The binder covered a surface of loops and short stretches of helix around the WCPPC motif of its target, a thioredoxin family protein from Parabasalia. Structures and binding outcomes alike were computed, and none was measured.

Target sequence: MEHPVNLSLFNGTFDELSNVVGGANGLVVTVFGAHWCPPCKRYAEALPSIAIEYPKVTFLQINADESVELVQHYGIFSIPHTKFLKAGQGNQIQELAAITGFDLSQIKTKIQQYGN

Starting nanobody (VHH) sequence: QVQLVESGGGLVQAGGSLRLSCAASRSISSFLYMGWYRQAPGKQRELVADIFSDGTTNYADSVKGRFTIARDNAKNTAYLQMNSLKPEDTAVYYCNAAPSEGYRVALWGQGTQVTVSS

Co-folded model of the target and the binder:
């Protein structure tokens, strides 16, 4: 399977996430999951194909067991968790939407709504 | 509030053994997943061993054959038996556990220090 250039693992801080979002020219989708979580594994298996379908969108996979600061910052309670982000003013992150759980139809609908 | 509490850390000479325990601070429903992680100064936190409620286990290569993870499902407690300890095993050891319900993010303990002297 191809490894799309717009899909990567993210293990940085909130400030580093702000820099990534601020430098992106469009929608940034973050996906929080963990290796012990079956629906997270299904999401991770689907994500490369989604990234190929939407090549102008930036996809960041985030390990919730390792990125504890981000999980706490966003108050994430359940995984998988998807956030739809874009750059705001002053290197701020603007959250456009969030989805709890793996719902491929809803995820693609949000990408189409907010993506370029 | 449920907290995870690690115990059993301390100072030990190389070649020695320690047994770590991780338990919930009060009675709760079961955990799907319990894991042990460690972090040495200047290094990233790494998975050491984990165990699922069905008994499935995984180990980091660096500890295979030396460490054994077990759990007591009735007590929601995980144990890490550490044998043949080496100075490079020196770290703060953290446990985490994911509740069985709803794939919630894992709870974390505050850690216990393990120091292995040469």
């Amino acid at each position: 399977m191809e490894h799309p250039v717009n899909l990567s693992l993210f293990n940085g801080t909130f400030d580093e996430l702000s820099n990534v979002v601020g430098g992106a020219n469009g929608l940034v989708v973050t996906v929080f999951g963990a290796h012990w979580c079956p629906p997270c594994k299904r999401y991770a298996e689907a994500l490369p194909s989604i990234a190929i379908e939407y090549p102008k969108v930036t996809f960041l996979q985030i390990n919730a067991d390792e990125s504890v600061e981000l999980v706490q910052h966003y108050g994430i309670f359940s995984i998988p968790h998807t956030k739809f982000l874009k750059a705001g003013q002053g290197n701020q992150i603007q959250e456009l939407a969030a989805i709890t759980g793996f719902d491929l139809s809803q995820i693609k609908t949000k990408i189409q709504q907010y993506g370029n | 509030q449920v907290q995870l509490v690690e115990s059993g850390g301390g100072l030990v000479q190389a070649g020695g053994s320690l047994r770590l325990s991780c338990a919930a601070s009060r009675s709760i429903s079961s955990f799907l997943y319990m894991g042990w992680y460690r972090q040495a100064p200047g290094k990233q936190r790494e998975l050491v061993a984990d165990i699922f409620s069905d008994g499935t286990t995984n180990y980091a290569d660096s500890v295979k054959g030396r460490f054994t993870i077990a759990r007591d499902n009735a007590k929601n407690t995980a144990y890490l038996q550490m044998n043949s300890l080496k100075p490079e095993d020196t770290a703060v050891y953290y446990c985490n556990a994911a509740p069985s319900e709803g794939y919630r993010v894992a709870l974390w303990g505050q850690g216990t220090q393990v120091t292995v002297s040469s």

Residues are numbered sequentially along each chain, without an antibody numbering scheme. In the starting model, target H35 formed hydrogen bonds with binder Y33 (CDR1) and D50 (CDR2), while target W36 lay against binder Y33, F52 (CDR2) and A98 (CDR3). Further along CDR3, Y103 and V105 made backbone hydrogen bonds with target I79 and F77, respectively, and R104 rested on F77. Framework W108 lay against target D65. Each round was built on and compared with the parent, the best design up to that point.

In round 1, L32I/Y33F gave a much lower predicted affinity. In the parent's CDR1, L32 only grazed target W36, whereas Y33 lay against H35 and W36 and hydrogen-bonded to H35. Phenylalanine keeps the ring but lacks the hydroxyl, and isoleucine branches closer to the backbone than leucine. The variant could not be placed reliably on the target, and the effects of the two substitutions could not be separated.

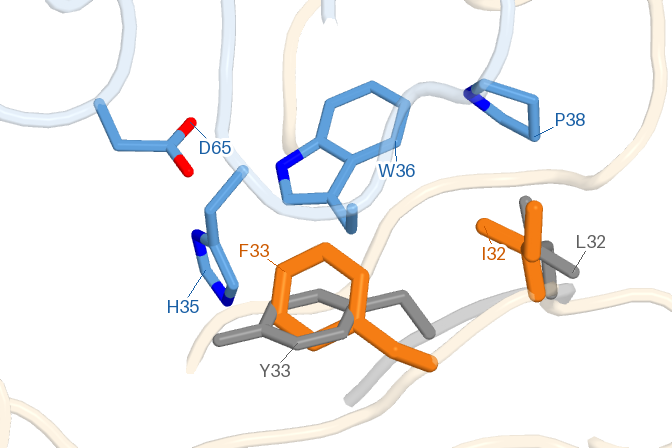
Binder Y33F/L32I near target H35, W36, P38 and D65, with old side chains in gray, new ones in orange and target residues in blue. In every panel, a dashed line is a polar contact in that particular model; the text counts only contacts that most of the models share.

Round 2 tested L32I/D50L, which came out far behind in the prediction. Leucine at CDR2 position 50 could not reproduce the aspartate's hydrogen bond to target H35. That was a plausible cost, but the binding geometry was uncertain, and L32I, beside target W36, may also have contributed.

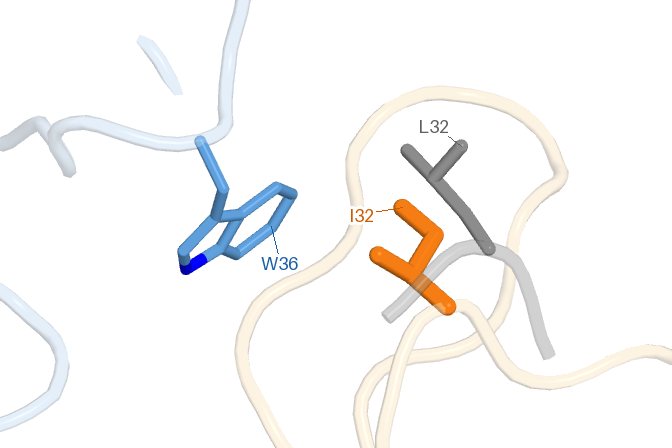
Binder L32I beside target W36.

Y33R, in round 3, was predicted to diminish binding sharply. It replaced the aromatic ring that lay against target H35 and W36 with a flexible, positively charged side chain. No dependable complex emerged, suggesting that arginine was a poor substitute for tyrosine against these two rings.

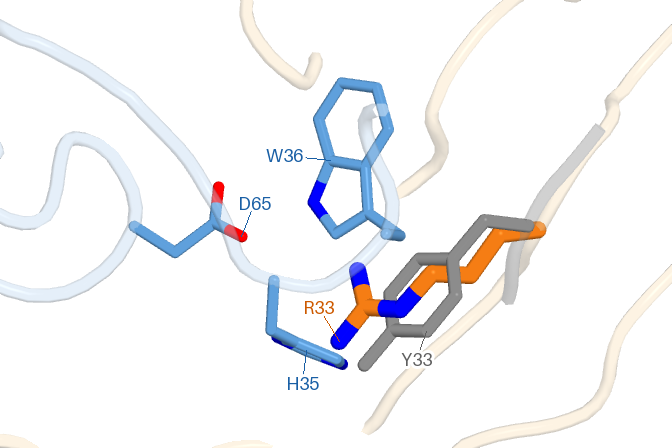
Binder Y33R with target H35, W36 and D65.

With D50S in round 4, predicted affinity was lower. The binder's aspartate had hydrogen-bonded to target H35, but the shorter, uncharged serine hardly reached it. A polar group alone was apparently insufficient, and the position probably needed the reach or charge of the carboxylate.

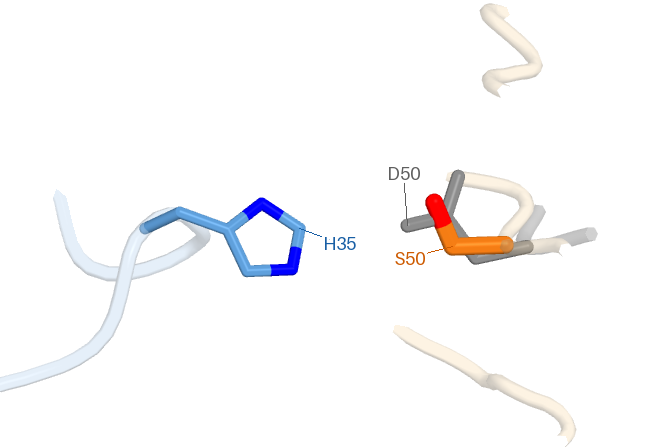
Binder D50S beside target H35.

The round 5 pair, F52M/A106R, was predicted to be highly damaging. Methionine removed the CDR2 aromatic ring that lay against target W36, while arginine added bulk and charge where the CDR3 alanine had just brushed W36 and D65. Lost ring packing or crowding could have been responsible, but the model was too uncertain to distinguish them.

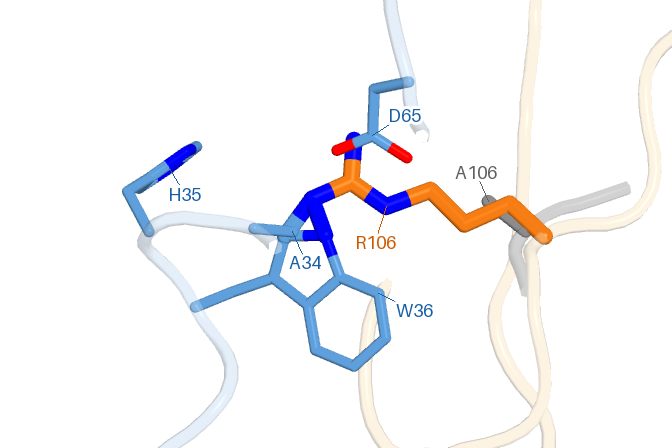
Binder A106R with target A34, H35, W36 and D65.

In round 6, F52W came out behind the parent in the prediction. Tryptophan kept binder position 52 aromatic but enlarged it, and the variant had no well-defined placement. The space beside target W36 may have suited the smaller phenyl ring better.

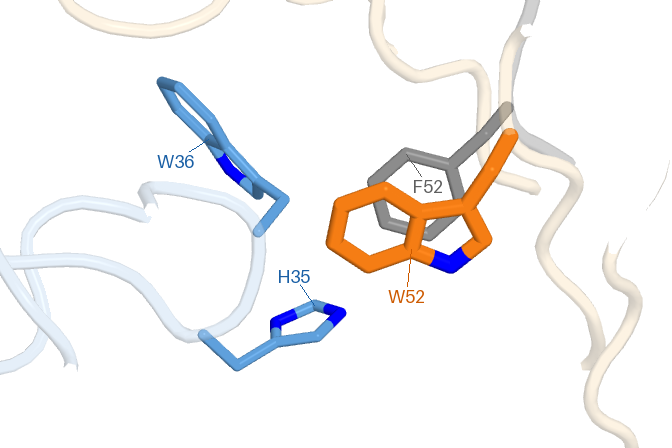
Binder F52W near target H35 and W36.

Predicted affinity for Y103F/A106P, in round 7, was far lower. Binder Y103 had covered target C37, P38, P39 and I79, and phenylalanine preserved its ring without the hydroxyl. Proline at 106, near target W36 and D65, restricted the backbone immediately after a segment of CDR3 that paired with the target. Without a trustworthy complex, neither change could be singled out.

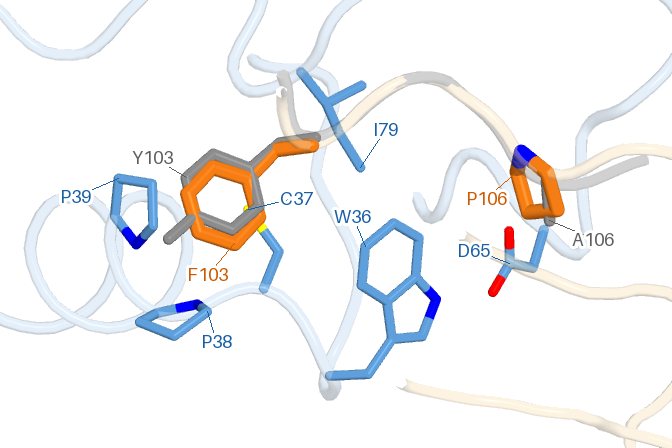
Binder Y103F/A106P with target W36, C37, P38, P39, D65 and I79.

Round 8 introduced M34L/V105P and was predicted to diminish binding greatly. M34 in CDR1 had no consistent target contact, whereas V105 sat against target V71, I76 and F77 and shared a backbone hydrogen bond with F77. Proline lacks an amide hydrogen and could have disrupted that pairing. This remained an inference, since the variant's placement was unresolved and M34L might have affected the nanobody's own packing.

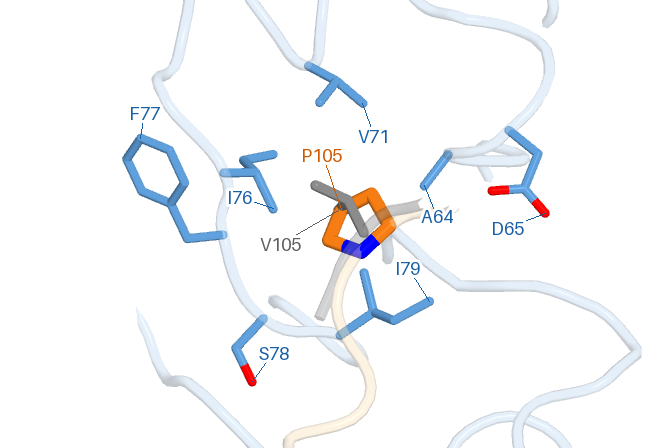
Binder V105P with target A64, D65, V71, I76, F77, S78 and I79.

In round 9, L32Y/A98P was predicted to boost binding, and it became the parent. The local contacts changed little: binder position 32 still grazed target W36, and position 98 still lay against it. Elsewhere, framework Y37 and R45 came to rest on target D65 and E66, respectively, and Q44 gained a hydrogen bond to the backbone of target G12. Binder Y33 lost its hydrogen bond to H35. Proline may have stiffened CDR3 in a way that brought the framework closer, although neither substitution was tested alone.

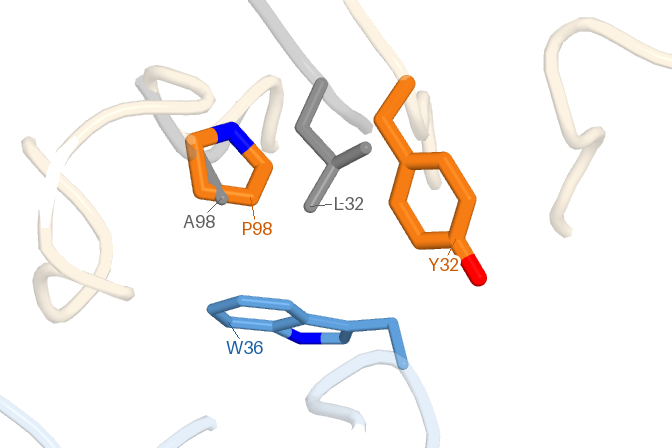
Binder L32Y/A98P beside target W36.

Y33K/R104Y, in round 10, fell far behind the new parent in the prediction. Binder Y33 had still been lying against target H35 and W36, while R104 now made only glancing contact with W36, F77 and S78. The variant could not be positioned with confidence. As with Y33R, exchanging the ring for a flexible cation was a likely cost, though a contribution from R104Y could not be excluded.

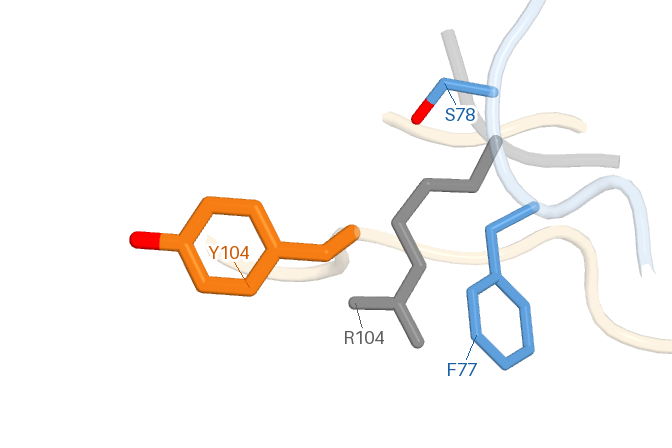
Binder R104Y near target F77 and S78, with the variant overlaid on the parent's pose.

In round 11, N96D was predicted to be severely damaging. N96, at the base of CDR3, hydrogen-bonded to target D65 in the parent. Aspartate has nearly the same shape but replaces the donor amide with a negative charge. No reliable complex was obtained, consistent with a lost hydrogen bond and repulsion between the carboxylates.

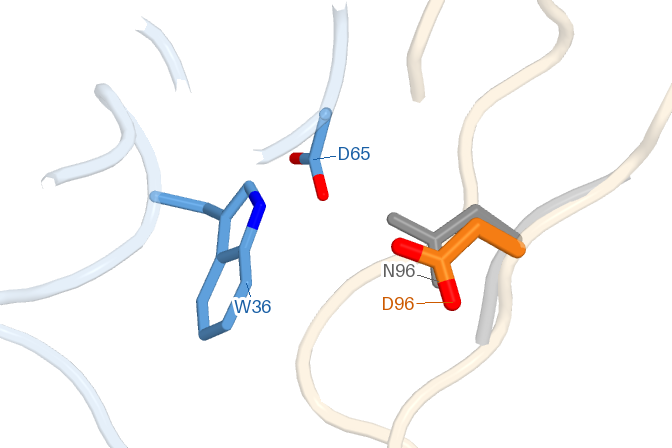
Binder N96D near target W36 and D65, with the variant overlaid on the parent's pose.

Round 12 tested S100M, which had a higher predicted affinity and was carried forward. Neither serine nor the longer, more hydrophobic methionine made a persistent target contact from this CDR3 position, so the contacts did not explain the gain.

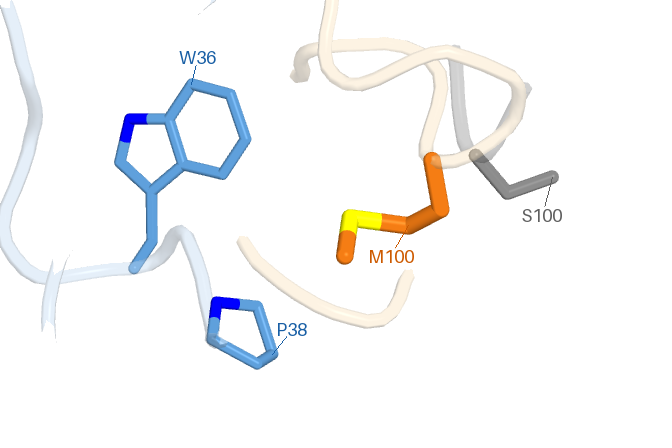
Binder S100M near target W36 and P38.

The prediction placed Y32R/Y103I, from round 13, far behind the parent. Binder Y32, which by then lay against target W36, gave way to an arginine with no lasting contact. I103 kept the backbone hydrogen bond to target I79 but lost the tyrosine's packing against W36, C37, P38, P39 and I79. Binder V105 also lost contact with target V71. Backbone pairing apparently could not compensate for removing both aromatic side chains, whose separate contributions remained unknown.

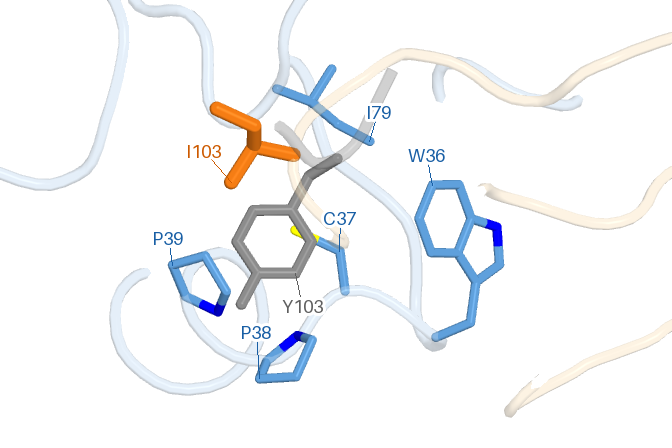
Binder Y103I with target W36, C37, P38, P39 and I79.

In round 14, P99E/V105L was predicted to boost binding substantially and became the parent. Neither residue at CDR3 position 99 touched the target consistently. L105 retained the valine's contacts with target V71 and I76 and the backbone hydrogen bond to F77. It gave up packing on F77 but reached W36, A64 and I79, while binder Y37 lost a hydrogen bond to target D65. The longer leucine probably filled this hydrophobic site better, although removing the proline could also have helped CDR3 adjust.

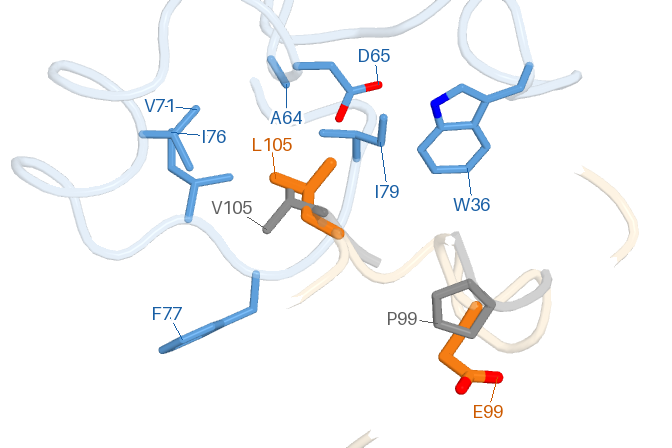
Binder V105L/P99E with target W36, A64, D65, V71, I76, F77 and I79.

P98T, in round 15, gave a far lower predicted affinity. Threonine still lay against target W36, and binder Y37 regained its hydrogen bond to D65. However, binder M100 lost the contact with W36 that it had in this parent, and Y103 no longer packed against W36 or C37. These losses further along CDR3 suggested that the proline helped hold the loop in shape.

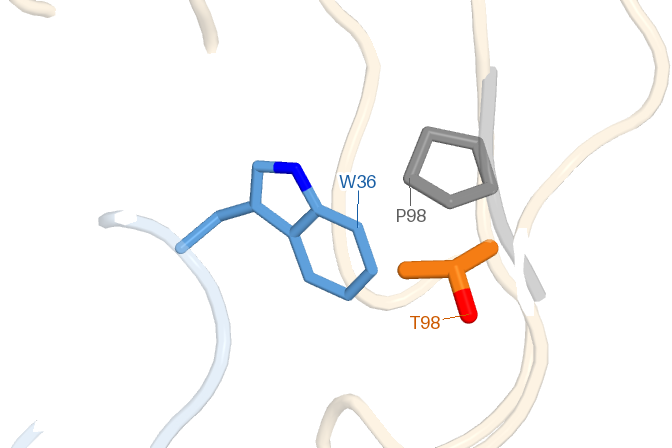
Binder P98T beside target W36.

Round 16 combined Y33R/D50S and was predicted to be very damaging. The pair removed both the ring against target H35 and W36 and the carboxylate that hydrogen-bonded to H35, leaving no credible binding geometry. Each substitution had lowered predicted affinity alone in the starting design, and the intervening changes did not rescue the combination.

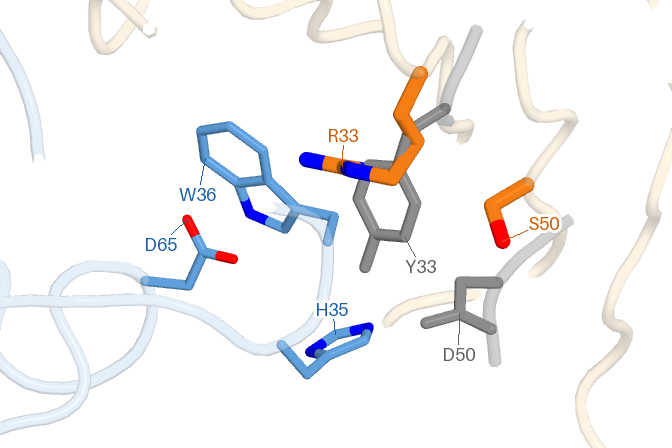
Binder Y33R/D50S with target H35, W36 and D65.

In round 17, F52Y/Y103F came out far behind in the prediction. It added a hydroxyl to the CDR2 ring against target W36 and removed one from the CDR3 ring covering W36, C37, P38, P39 and I79. The complex was poorly defined, and the parent's contacts did not explain so large an effect from such conservative changes.

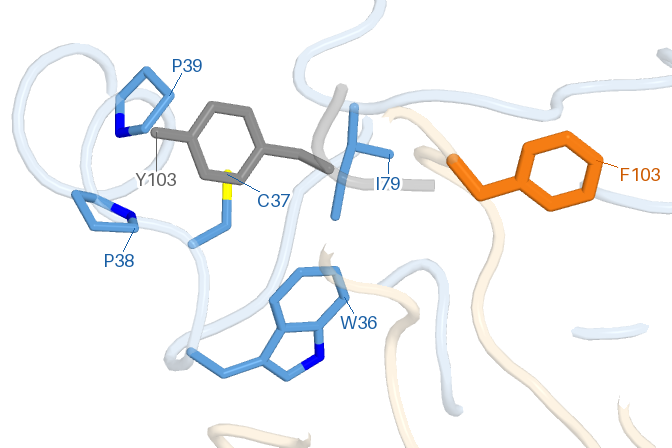
Binder Y103F near target W36, C37, P38, P39 and I79, with the variant overlaid on the parent's pose.

The best design overall was that of round 14, which carried L32Y/A98P/P99E/S100M/V105L. Its predicted affinity was far higher than that of the starting nanobody, and its interface was modelled with confidence.

Final sequence: QVQLVESGGGLVQAGGSLRLSCAASRSISSFYYMGWYRQAPGKQRELVADIFSDGTTNYADSVKGRFTIARDNAKNTAYLQMNSLKPEDTAVYYCNAPEMEGYRLALWGQGTQVTVSS

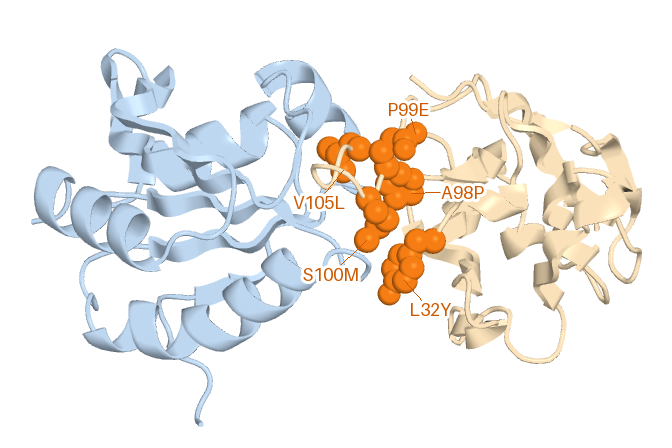
The final complex, with the target in pale blue, the binder in pale orange and side chains that differ from the start as orange spheres.

The predictions favored a binder that surrounded target W36 with rings and hydrophobic side chains, here Y33, F52, P98, M100, Y103 and L105. Single substitutions supported tyrosine at 33, phenylalanine at 52, proline at 98 and methionine at 100. They also favored polar partners matched to the target: aspartate at 50 for H35 and a neutral amide at 96 for D65. CDR3 paired with the backbone of target F77 and I79, with tyrosine at 103 covering C37, P38 and P39 and leucine at 105 reaching among A64, V71, I76 and I79. The side-chain preferences at those two positions rested on paired substitutions. Framework Y37, Q44, R45, L47 and W108 extended the interface over target N11, G12, D65, E66 and V68, but were not varied.

The predictions disfavored arginine at binder position 33, serine at 50, the larger tryptophan at 52, threonine at 98 and a negative charge at 96 facing target D65. Less directly, they argued against replacing Y103 or placing proline at 105 or 106, where it could disturb the backbone pairing between CDR3 and the target.